# Side-chain requirements of a nanobody against very short patch repair endonuclease

The target was a very short patch repair endonuclease from Bacilli, a member of an enzyme family that nicks DNA at T:G mismatches. The sequence used may represent a single domain of the protein.

Target sequence: MLDVMTEEQRRKNMRAIKSVSKLESIVTKVLWKEGFRFRRNSKKLEGKPDISIKKYKVVIFIDSCFFHRCPLHGNIPKTNHEFWKKKLERNQERDKEVNQYYERLNWNILRIWEHDVKNDIEDVVRAISTFIKESKVN

The binder was a nanobody (VHH) of 116 residues.

Starting design: EVQLVESGGGLVQAGGSLRLFCAASGFTFSVYSMAWLRQAPGKRREWVALISYSGRTDYADSVKDRFTISRDNAKNTVSLQMNSLKPEDTAIYFCARMQSSFADLWGQGTQVTVSS

Predicted starting complex, target first:
Amino acid sequence: MLDVMTEEQRRKNMRAIKSVSKLESIVTKVLWKEGFRFRRNSKKLEGKPDISIKKYKVVIFIDSCFFHRCPLHGNIPKTNHEFWKKKLERNQERDKEVNQYYERLNWNILRIWEHDVKNDIEDVVRAISTFIKESKVN
Amino acid sequence: EVQLVESGGGLVQAGGSLRLFCAASGFTFSVYSMAWLRQAPGKRREWVALISYSGRTDYADSVKDRFTISRDNAKNTVSLQMNSLKPEDTAIYFCARMQSSFADLWGQGTQVTVSS
Repeated sequence: MLDVMTEEQRRKNMRAIKSVSKLESIVTKVLWKEGFRFRRNSKKLEGKPDISIKKYKVVIFIDSCFFHRCPLHGNIPKTNHEFWKKKLERNQERDKEVNQYYERLNWNILRIWEHDVKNDIEDVVRAISTFIKESKVN
Repeated sequence: EVQLVESGGGLVQAGGSLRLFCAASGFTFSVYSMAWLRQAPGKRREWVALISYSGRTDYADSVKDRFTISRDNAKNTVSLQMNSLKPEDTAIYFCARMQSSFADLWGQGTQVTVSS
């Protein structure tokens, strides 16, 4: 049997997805209140950025610690280890490809870790705000 | 232009200390995590130290408690203080700008040579 996810692992994955979406919503609400205007969760832009502003060539990704293998929280599950190793390594390579795509087009790309949002949302909002403002003048 | 420029490398005796500097220009330094990597002859480039845009640090086990990474957002610099140097620390050291789990920009590097 080459599959794949146990029911327990499937539930854990869904909780992780919901947690990241919640944190993204908190960040975007604060940015909107501060006067920033942007598109959320664009499906048309390469890599499907969480925040985008086409006028200023800005894309911002909020990366889950699990799916993007952050240094602190990106452990590969022991259950179905080879499946998850391949999937997560593929995600990391795709992240590089997406960043290269935007850099070649001279777009402004920023990636923020989920754990940074959890640890200090105000610092994340300041970083994103600074990034957008600097992108407008460039 | 967007660039990172390392400096401060040189020859030092085992047990000695050296401080590396990295000057960043052409991008919004304060919003990026930064790292030092190194490459010894015939070896793969490896992670040495990381500092997040918020100042949180992490180190490779081999340099923990001997090396300290720091940043100065006002000067757009990141530095690496290296104490208790060993011959196995000999390498070209690279400053890198991080996005997620990978570097998307780095400089030409600075040579550190530790003699016994």

Residues are numbered sequentially along each chain, without an antibody numbering scheme. All structures and outcomes below were computed, and remain predictions unverified by experiment.

The site spanned the target's strand residues Ile109, Leu110, Arg111 and Trp113 and the helices around them. In the starting design, the binder's CDR3 lay along the strand and the target's helical stretch from Gln92 to Glu103. Its CDR1 met the strand and the target's Ala127, Thr130 and Glu134, while CDR2 faced the target's Asp116 and Ala127. Each round introduced mutations into the running best, initially the starting design, and was judged against it.

## 1. Positions 32 and 53

Leucine in place of Tyr32 and lysine in place of Tyr53 together lowered predicted affinity sharply. The binder's Tyr32, in CDR1, had hydrogen-bonded to the backbone of the target's Ile109 and rested against Leu110. Its Tyr53, in CDR2, had covered the target's Asp116 and Ala127. The variant could not be placed reliably on the target. Removing both rings plausibly cost too much contact surface, though their separate contributions were unresolved.

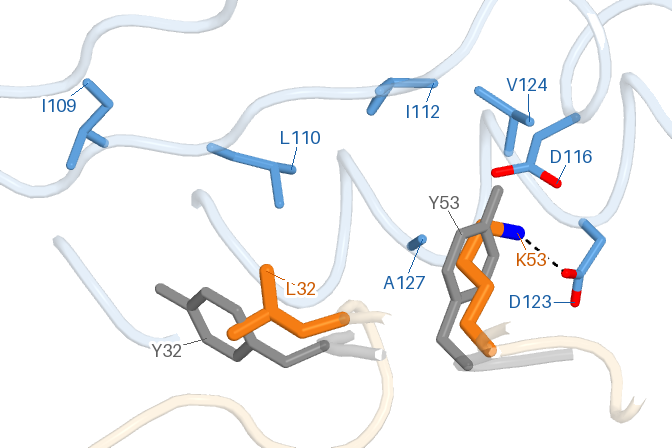
Leucine at 32 and lysine at 53 near the target's Ile109, Leu110, Asp116 and Ala127, with old side chains gray, new ones orange and target residues blue. Throughout, dashed lines are the polar contacts of just the one model drawn; the discussion ignores those that don't recur across predictions.

## 2. Position 33

With aspartate in place of Ser33, the binder was predicted to bind better. The CDR1 serine had made no consistent contact, and the aspartate sat near the target's Asp116, where like charges would ordinarily repel. The contacts therefore did not explain the gain. This design became the running best.

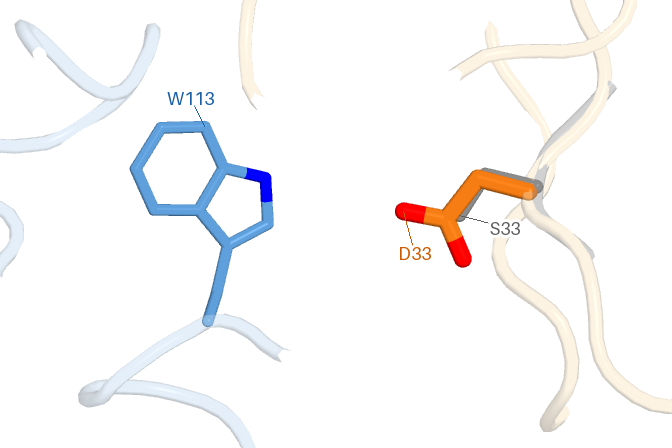
Aspartate in place of Ser33, shown with the target's Trp113.

## 3. Position 28

The variant with lysine in place of Thr28 was expected to bind far worse. The CDR1 threonine had lain against the target's Glu134. Although lysine could in principle pair with that glutamate, no dependable binding arrangement emerged. The position may favor a compact side chain over a long, charged one. Thr28 was retained.

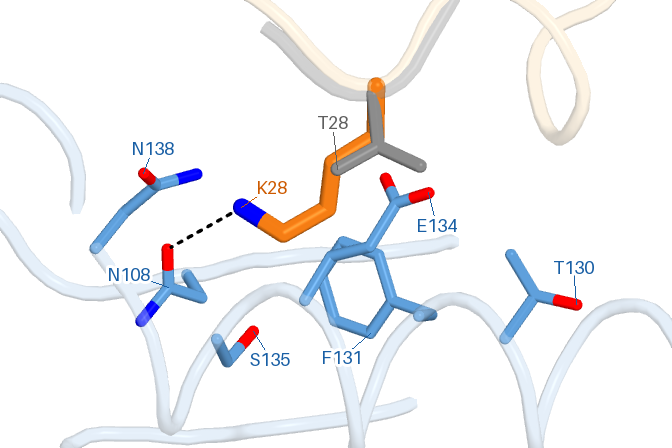
Lysine in place of Thr28, with the target's Thr130, Phe131 and Glu134.

## 4. Positions 56 and 102

The variant carrying lysine in place of Arg56 and tyrosine in place of Phe102 bound much less well in the model. In the running best, CDR2's Arg56 formed a salt bridge with the target's Asp116, and CDR3's Phe102 lay across the target's Asp95, Lys96 and Asn99. The variant's position on the target was uncertain. Both mutations were conservative, but lysine lacks arginine's broad hydrogen-bonding group and tyrosine adds a hydroxyl that needs room. Either could have mattered.

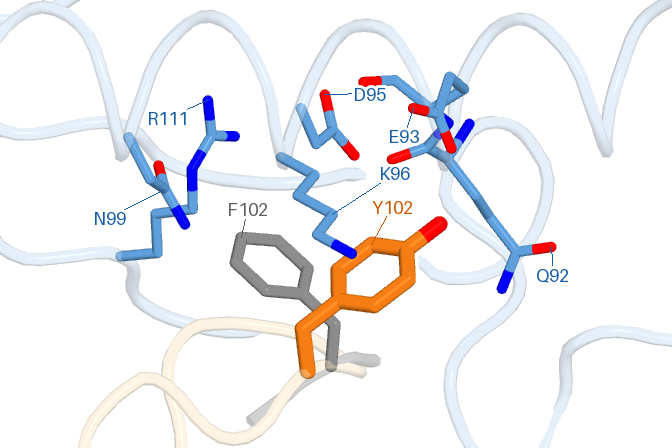
Tyrosine in place of Phe102, beside the target's Asp95, Lys96 and Asn99.

## 5. Positions 30 and 102

For tyrosine in place of Ser30 and glutamine in place of Phe102, the prediction was a large deterioration in binding. The binder's Ser30, in CDR1, had only grazed the target's Thr130, whereas Phe102 had offered a flat face to the target helix bearing Lys96. No reliable complex was obtained. Loss of that face, added bulk at position 30, or both may have been responsible.

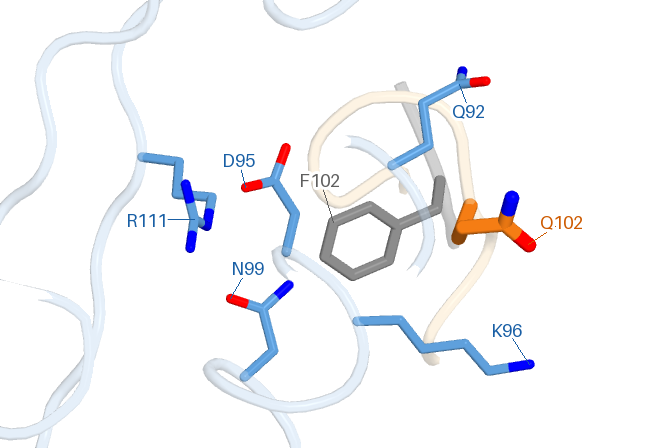
Glutamine in place of Phe102, with the target's Asp95, Lys96 and Asn99.

## 6. Positions 32 and 54

Asparagine in place of Tyr32 and alanine in place of Ser54 greatly reduced predicted affinity. The shorter Asn32 lost the hydrogen bond to the target's Ile109 backbone and scarcely reached Leu110. In CDR2, Ala54 brushed the target's Asp123 as the serine had, but the binder's Arg56 lost its salt bridge with the target's Asp116. These losses suggested a need for tyrosine's reach at 32, although that mutation was not isolated.

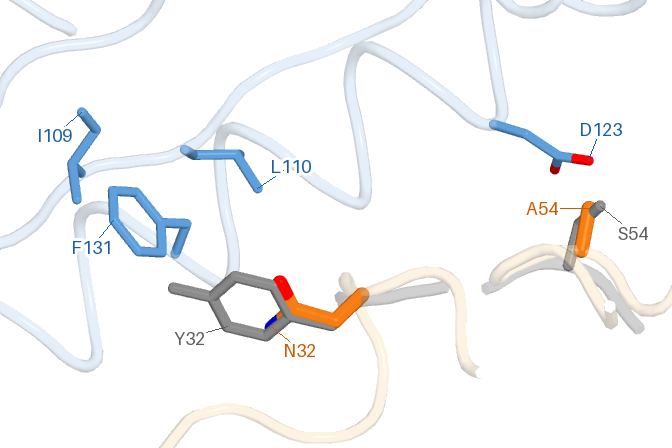
Asparagine at 32 and alanine at 54, with the target's Ile109, Leu110 and Asp123.

## 7. Positions 53 and 98

With phenylalanine in place of Tyr53 and arginine in place of Met98, the binder was expected to bind better. Phe53 kept the tyrosine's contacts with the target's Asp116, Asp123 and Ala127 and also reached Val124, perhaps because a ring without a hydroxyl sat more easily against nonpolar side chains. Neither residue at CDR3 position 98 engaged the target consistently. Elsewhere, the binder's Leu50 and Ser54 settled against the target's Pro71 and Asp123, respectively. Credit could not be divided between the mutations, and both entered the running best.

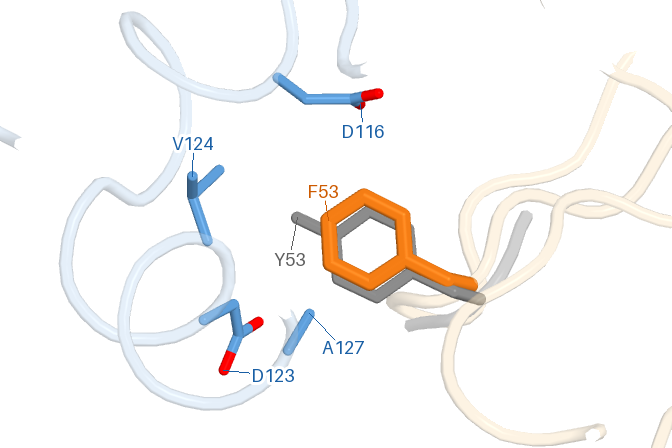
Phenylalanine in place of Tyr53, among the target's Asp116, Asp123, Val124 and Ala127.

## 8. Positions 56 and 99

The variant with serine in place of Arg56 and tyrosine in place of Gln99 was predicted to bind far worse. The binder's Arg56 had paired with the target's Asp116 and touched Asn119. Its Gln99, in CDR3, had hydrogen-bonded to the target's backbone at Ile109 and Arg111. The model found no convincing placement, plausibly because polar anchors in both loops were removed together.

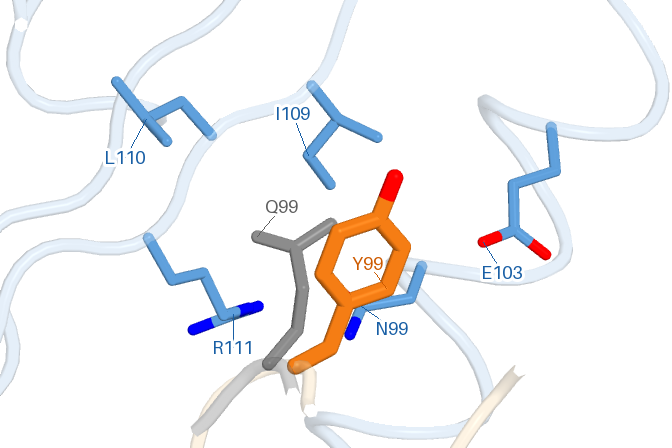
Tyrosine in place of Gln99, near the target's Ile109, Leu110 and Arg111.

## 9. Positions 32 and 101

The variant with leucine in place of Tyr32 and leucine in place of Ser101 had much weaker computed binding. In the running best, Tyr32 leaned on the target's Leu110, and CDR3's Ser101 hydrogen-bonded to the target's Gln92. The variant had no well-defined bound position. A leucine side chain cannot supply that hydrogen bond, but Leu32 had also featured in the loss of round 1, so either mutation could have been the cause.

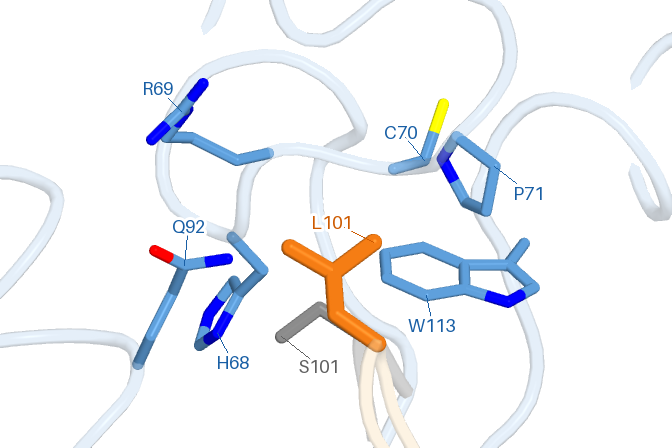
Leucine in place of Ser101, with the target's His68, Gln92 and Trp113.

## 10. Position 99

For tyrosine in place of Gln99 alone, predicted binding deteriorated. The tyrosine met the target's Asn99 and hydrogen-bonded to its Glu103, but gave up the backbone bonds to Ile109 and Arg111. The binder's Ser100 also lost a hydrogen bond to the target's Asp63. Glutamine's amide, which both donates and accepts hydrogen bonds, apparently suited the strand backbone better. The larger decline in round 8 suggested that removing Arg56 had carried its own cost.

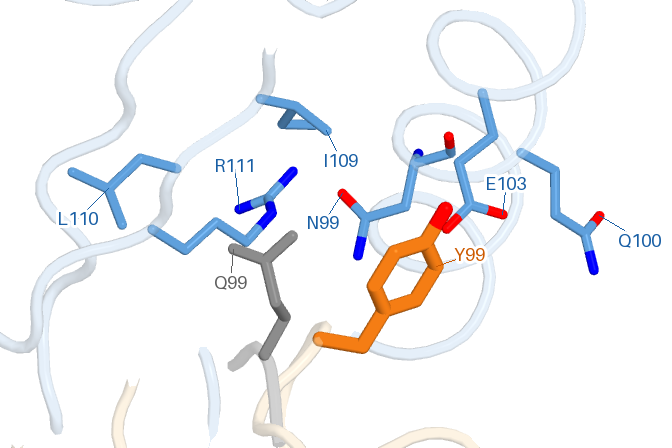
Tyrosine in place of Gln99, with the target's Asn99, Glu103, Ile109 and Arg111.

## 11. Positions 50 and 100

Glutamate in place of Leu50 and alanine in place of Ser100 raised predicted affinity. Glu50, in CDR2, lacked the leucine's contact with the target's Pro71. Ala100, in CDR3, remained against the target's Trp113 without the serine's hydrogen bond to Asp63. The binder's Ser54 also lost contact with the target's Asp123. A methyl group may suit the tryptophan ring, but these lost contacts did not account for an improvement. Both mutations were carried into the running best.

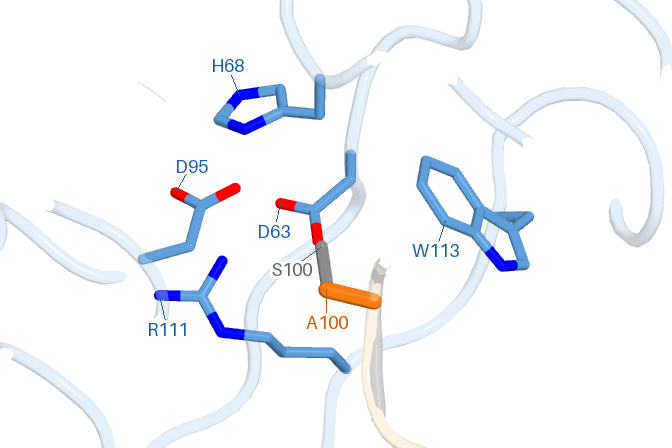
Alanine in place of Ser100, beside the target's Asp63 and Trp113.

## 12. Positions 53 and 104

With leucine in place of Phe53 and isoleucine in place of Asp104, the binder was expected to bind much less well. Phe53 had spanned the target's Asp116, Asp123, Val124 and Ala127, while CDR3's Asp104 had sat near the target's like-charged Glu103. The variant could not be positioned with confidence. Any relief of repulsion was possibly outweighed by losing the ring, or the aspartate may have helped shape its loop.

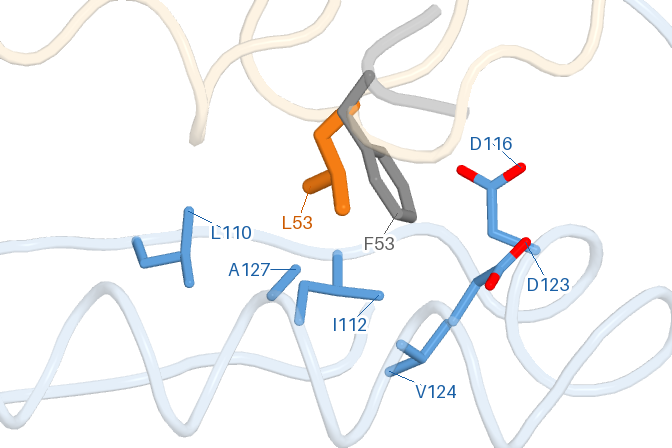
Leucine in place of Phe53, with the target's Asp116, Asp123, Val124 and Ala127.

## 13. Positions 53 and 102

The variant with valine in place of Phe53 and tryptophan in place of Phe102 was predicted to bind far worse. Both phenylalanines had rested on helical surfaces of the target, around Ala127 and Lys96 respectively, and without them no trustworthy complex emerged. Valine may have been too small for the first surface, or tryptophan too large for the second.

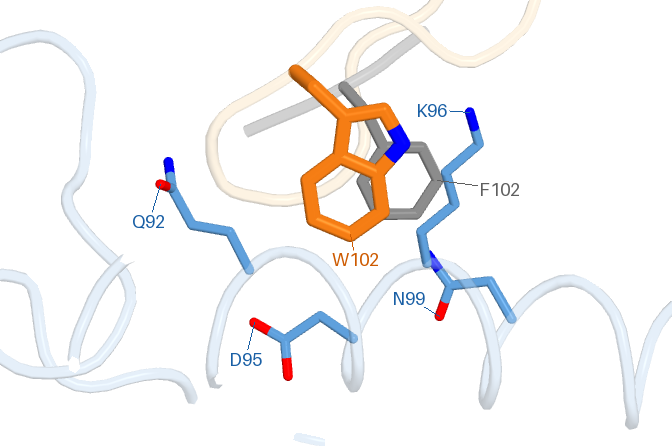
Tryptophan in place of Phe102, against the target's Asp95, Lys96 and Asn99.

## 14. Positions 53 and 56

The variant with tyrosine in place of Phe53 and phenylalanine in place of Arg56 bound far more weakly in the model. Tyr53 kept the target's Asp116, Asp123 and Ala127 but no longer reached Val124. Phe56 made no lasting contact, forfeiting the salt bridge to the target's Asp116. Because earlier running bests had accommodated Tyr53, the missing bridge was the likelier main cause.

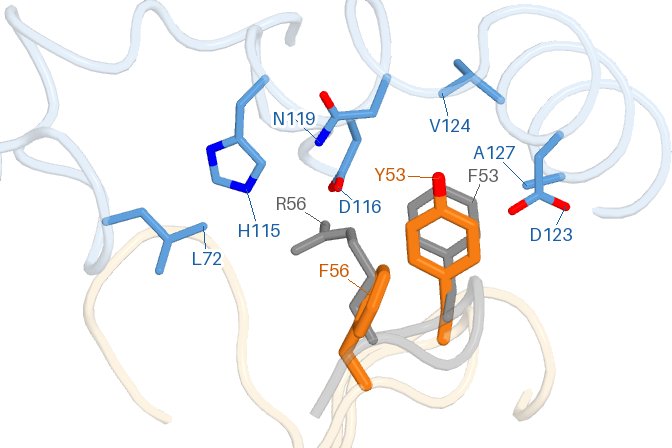
Tyrosine at 53 and phenylalanine at 56, with the target's Asp116, Asn119, Val124 and Ala127.

## 15. Position 102

For asparagine in place of Phe102, the computed result was weaker binding. Asn102 hydrogen-bonded to the backbone of the target's Gln92 and still touched Lys96, but lost Asp95 and Asn99. The binder's Ala100 and Ser101 gained contacts with the target's Arg111 and Trp113, respectively. These additions apparently did not compensate for the ring's broad coverage of the helix.

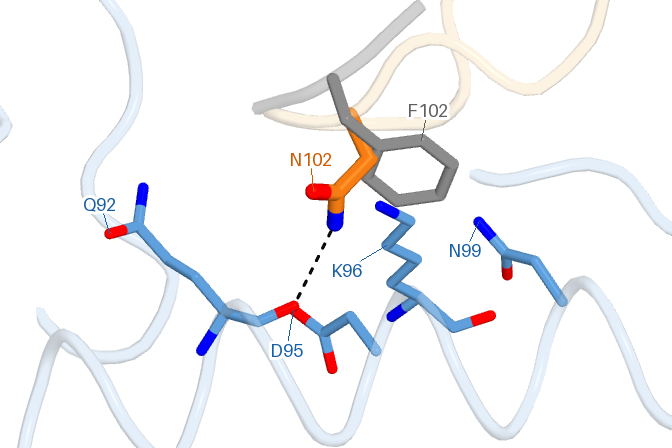
Asparagine in place of Phe102, with the target's Gln92, Asp95, Lys96 and Asn99.

## The final design and the target's preferences

The best design overall came from round 11 and differed from the start by Asp33, Glu50, Phe53, Arg98 and Ala100. It was predicted to bind far better than the starting design, with a confidently modelled interface.

Final design: EVQLVESGGGLVQAGGSLRLFCAASGFTFSVYDMAWLRQAPGKRREWVAEISFSGRTDYADSVKDRFTISRDNAKNTVSLQMNSLKPEDTAIYFCARRQASFADLWGQGTQVTVSS

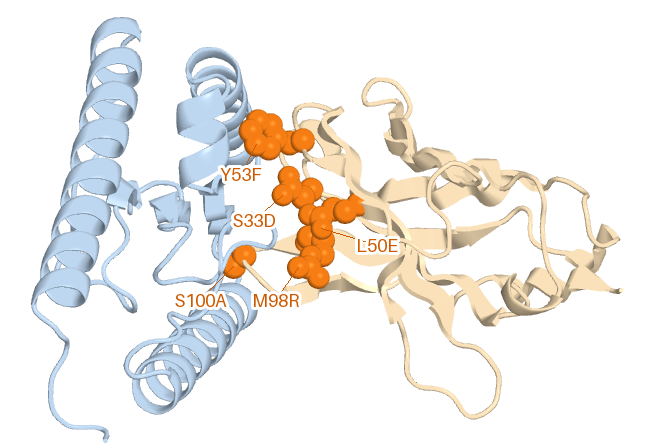
The final complex, with the target pale blue, the binder pale orange and the side chains that differ from the start as orange spheres.

The predictions favored aromatic rings on the target's helices: the binder's Phe53 over Val124 and Ala127, and its Phe102 over Asp95, Lys96 and Asn99. Along the target's strand, they favored the binder's Tyr32 and Gln99 as backbone hydrogen-bond partners, with a small residue at 100 against the target's Trp113. The binder's Arg56 and Arg97 paired with the target's Asp116 and Glu103, although Arg97 was never varied. Compact side chains completed the interface, with the binder's Thr28, Val31 and Ser101 meeting the target's Glu134, Thr130 and Gln92, respectively. Asp33, Glu50 and Arg98 belonged to the favored binder without any clear explanation from their contacts.

The clearest mutations to avoid, each tested alone, were lysine at 28, tyrosine at 99 and asparagine at 102. Paired mutations also argued, less directly, against nonaromatic residues at 32 and 53 and against replacing Arg56. Overall, the predictions favored preserving the binder's rings, backbone hydrogen bonds and salt bridges over exchanging them for new polar contacts.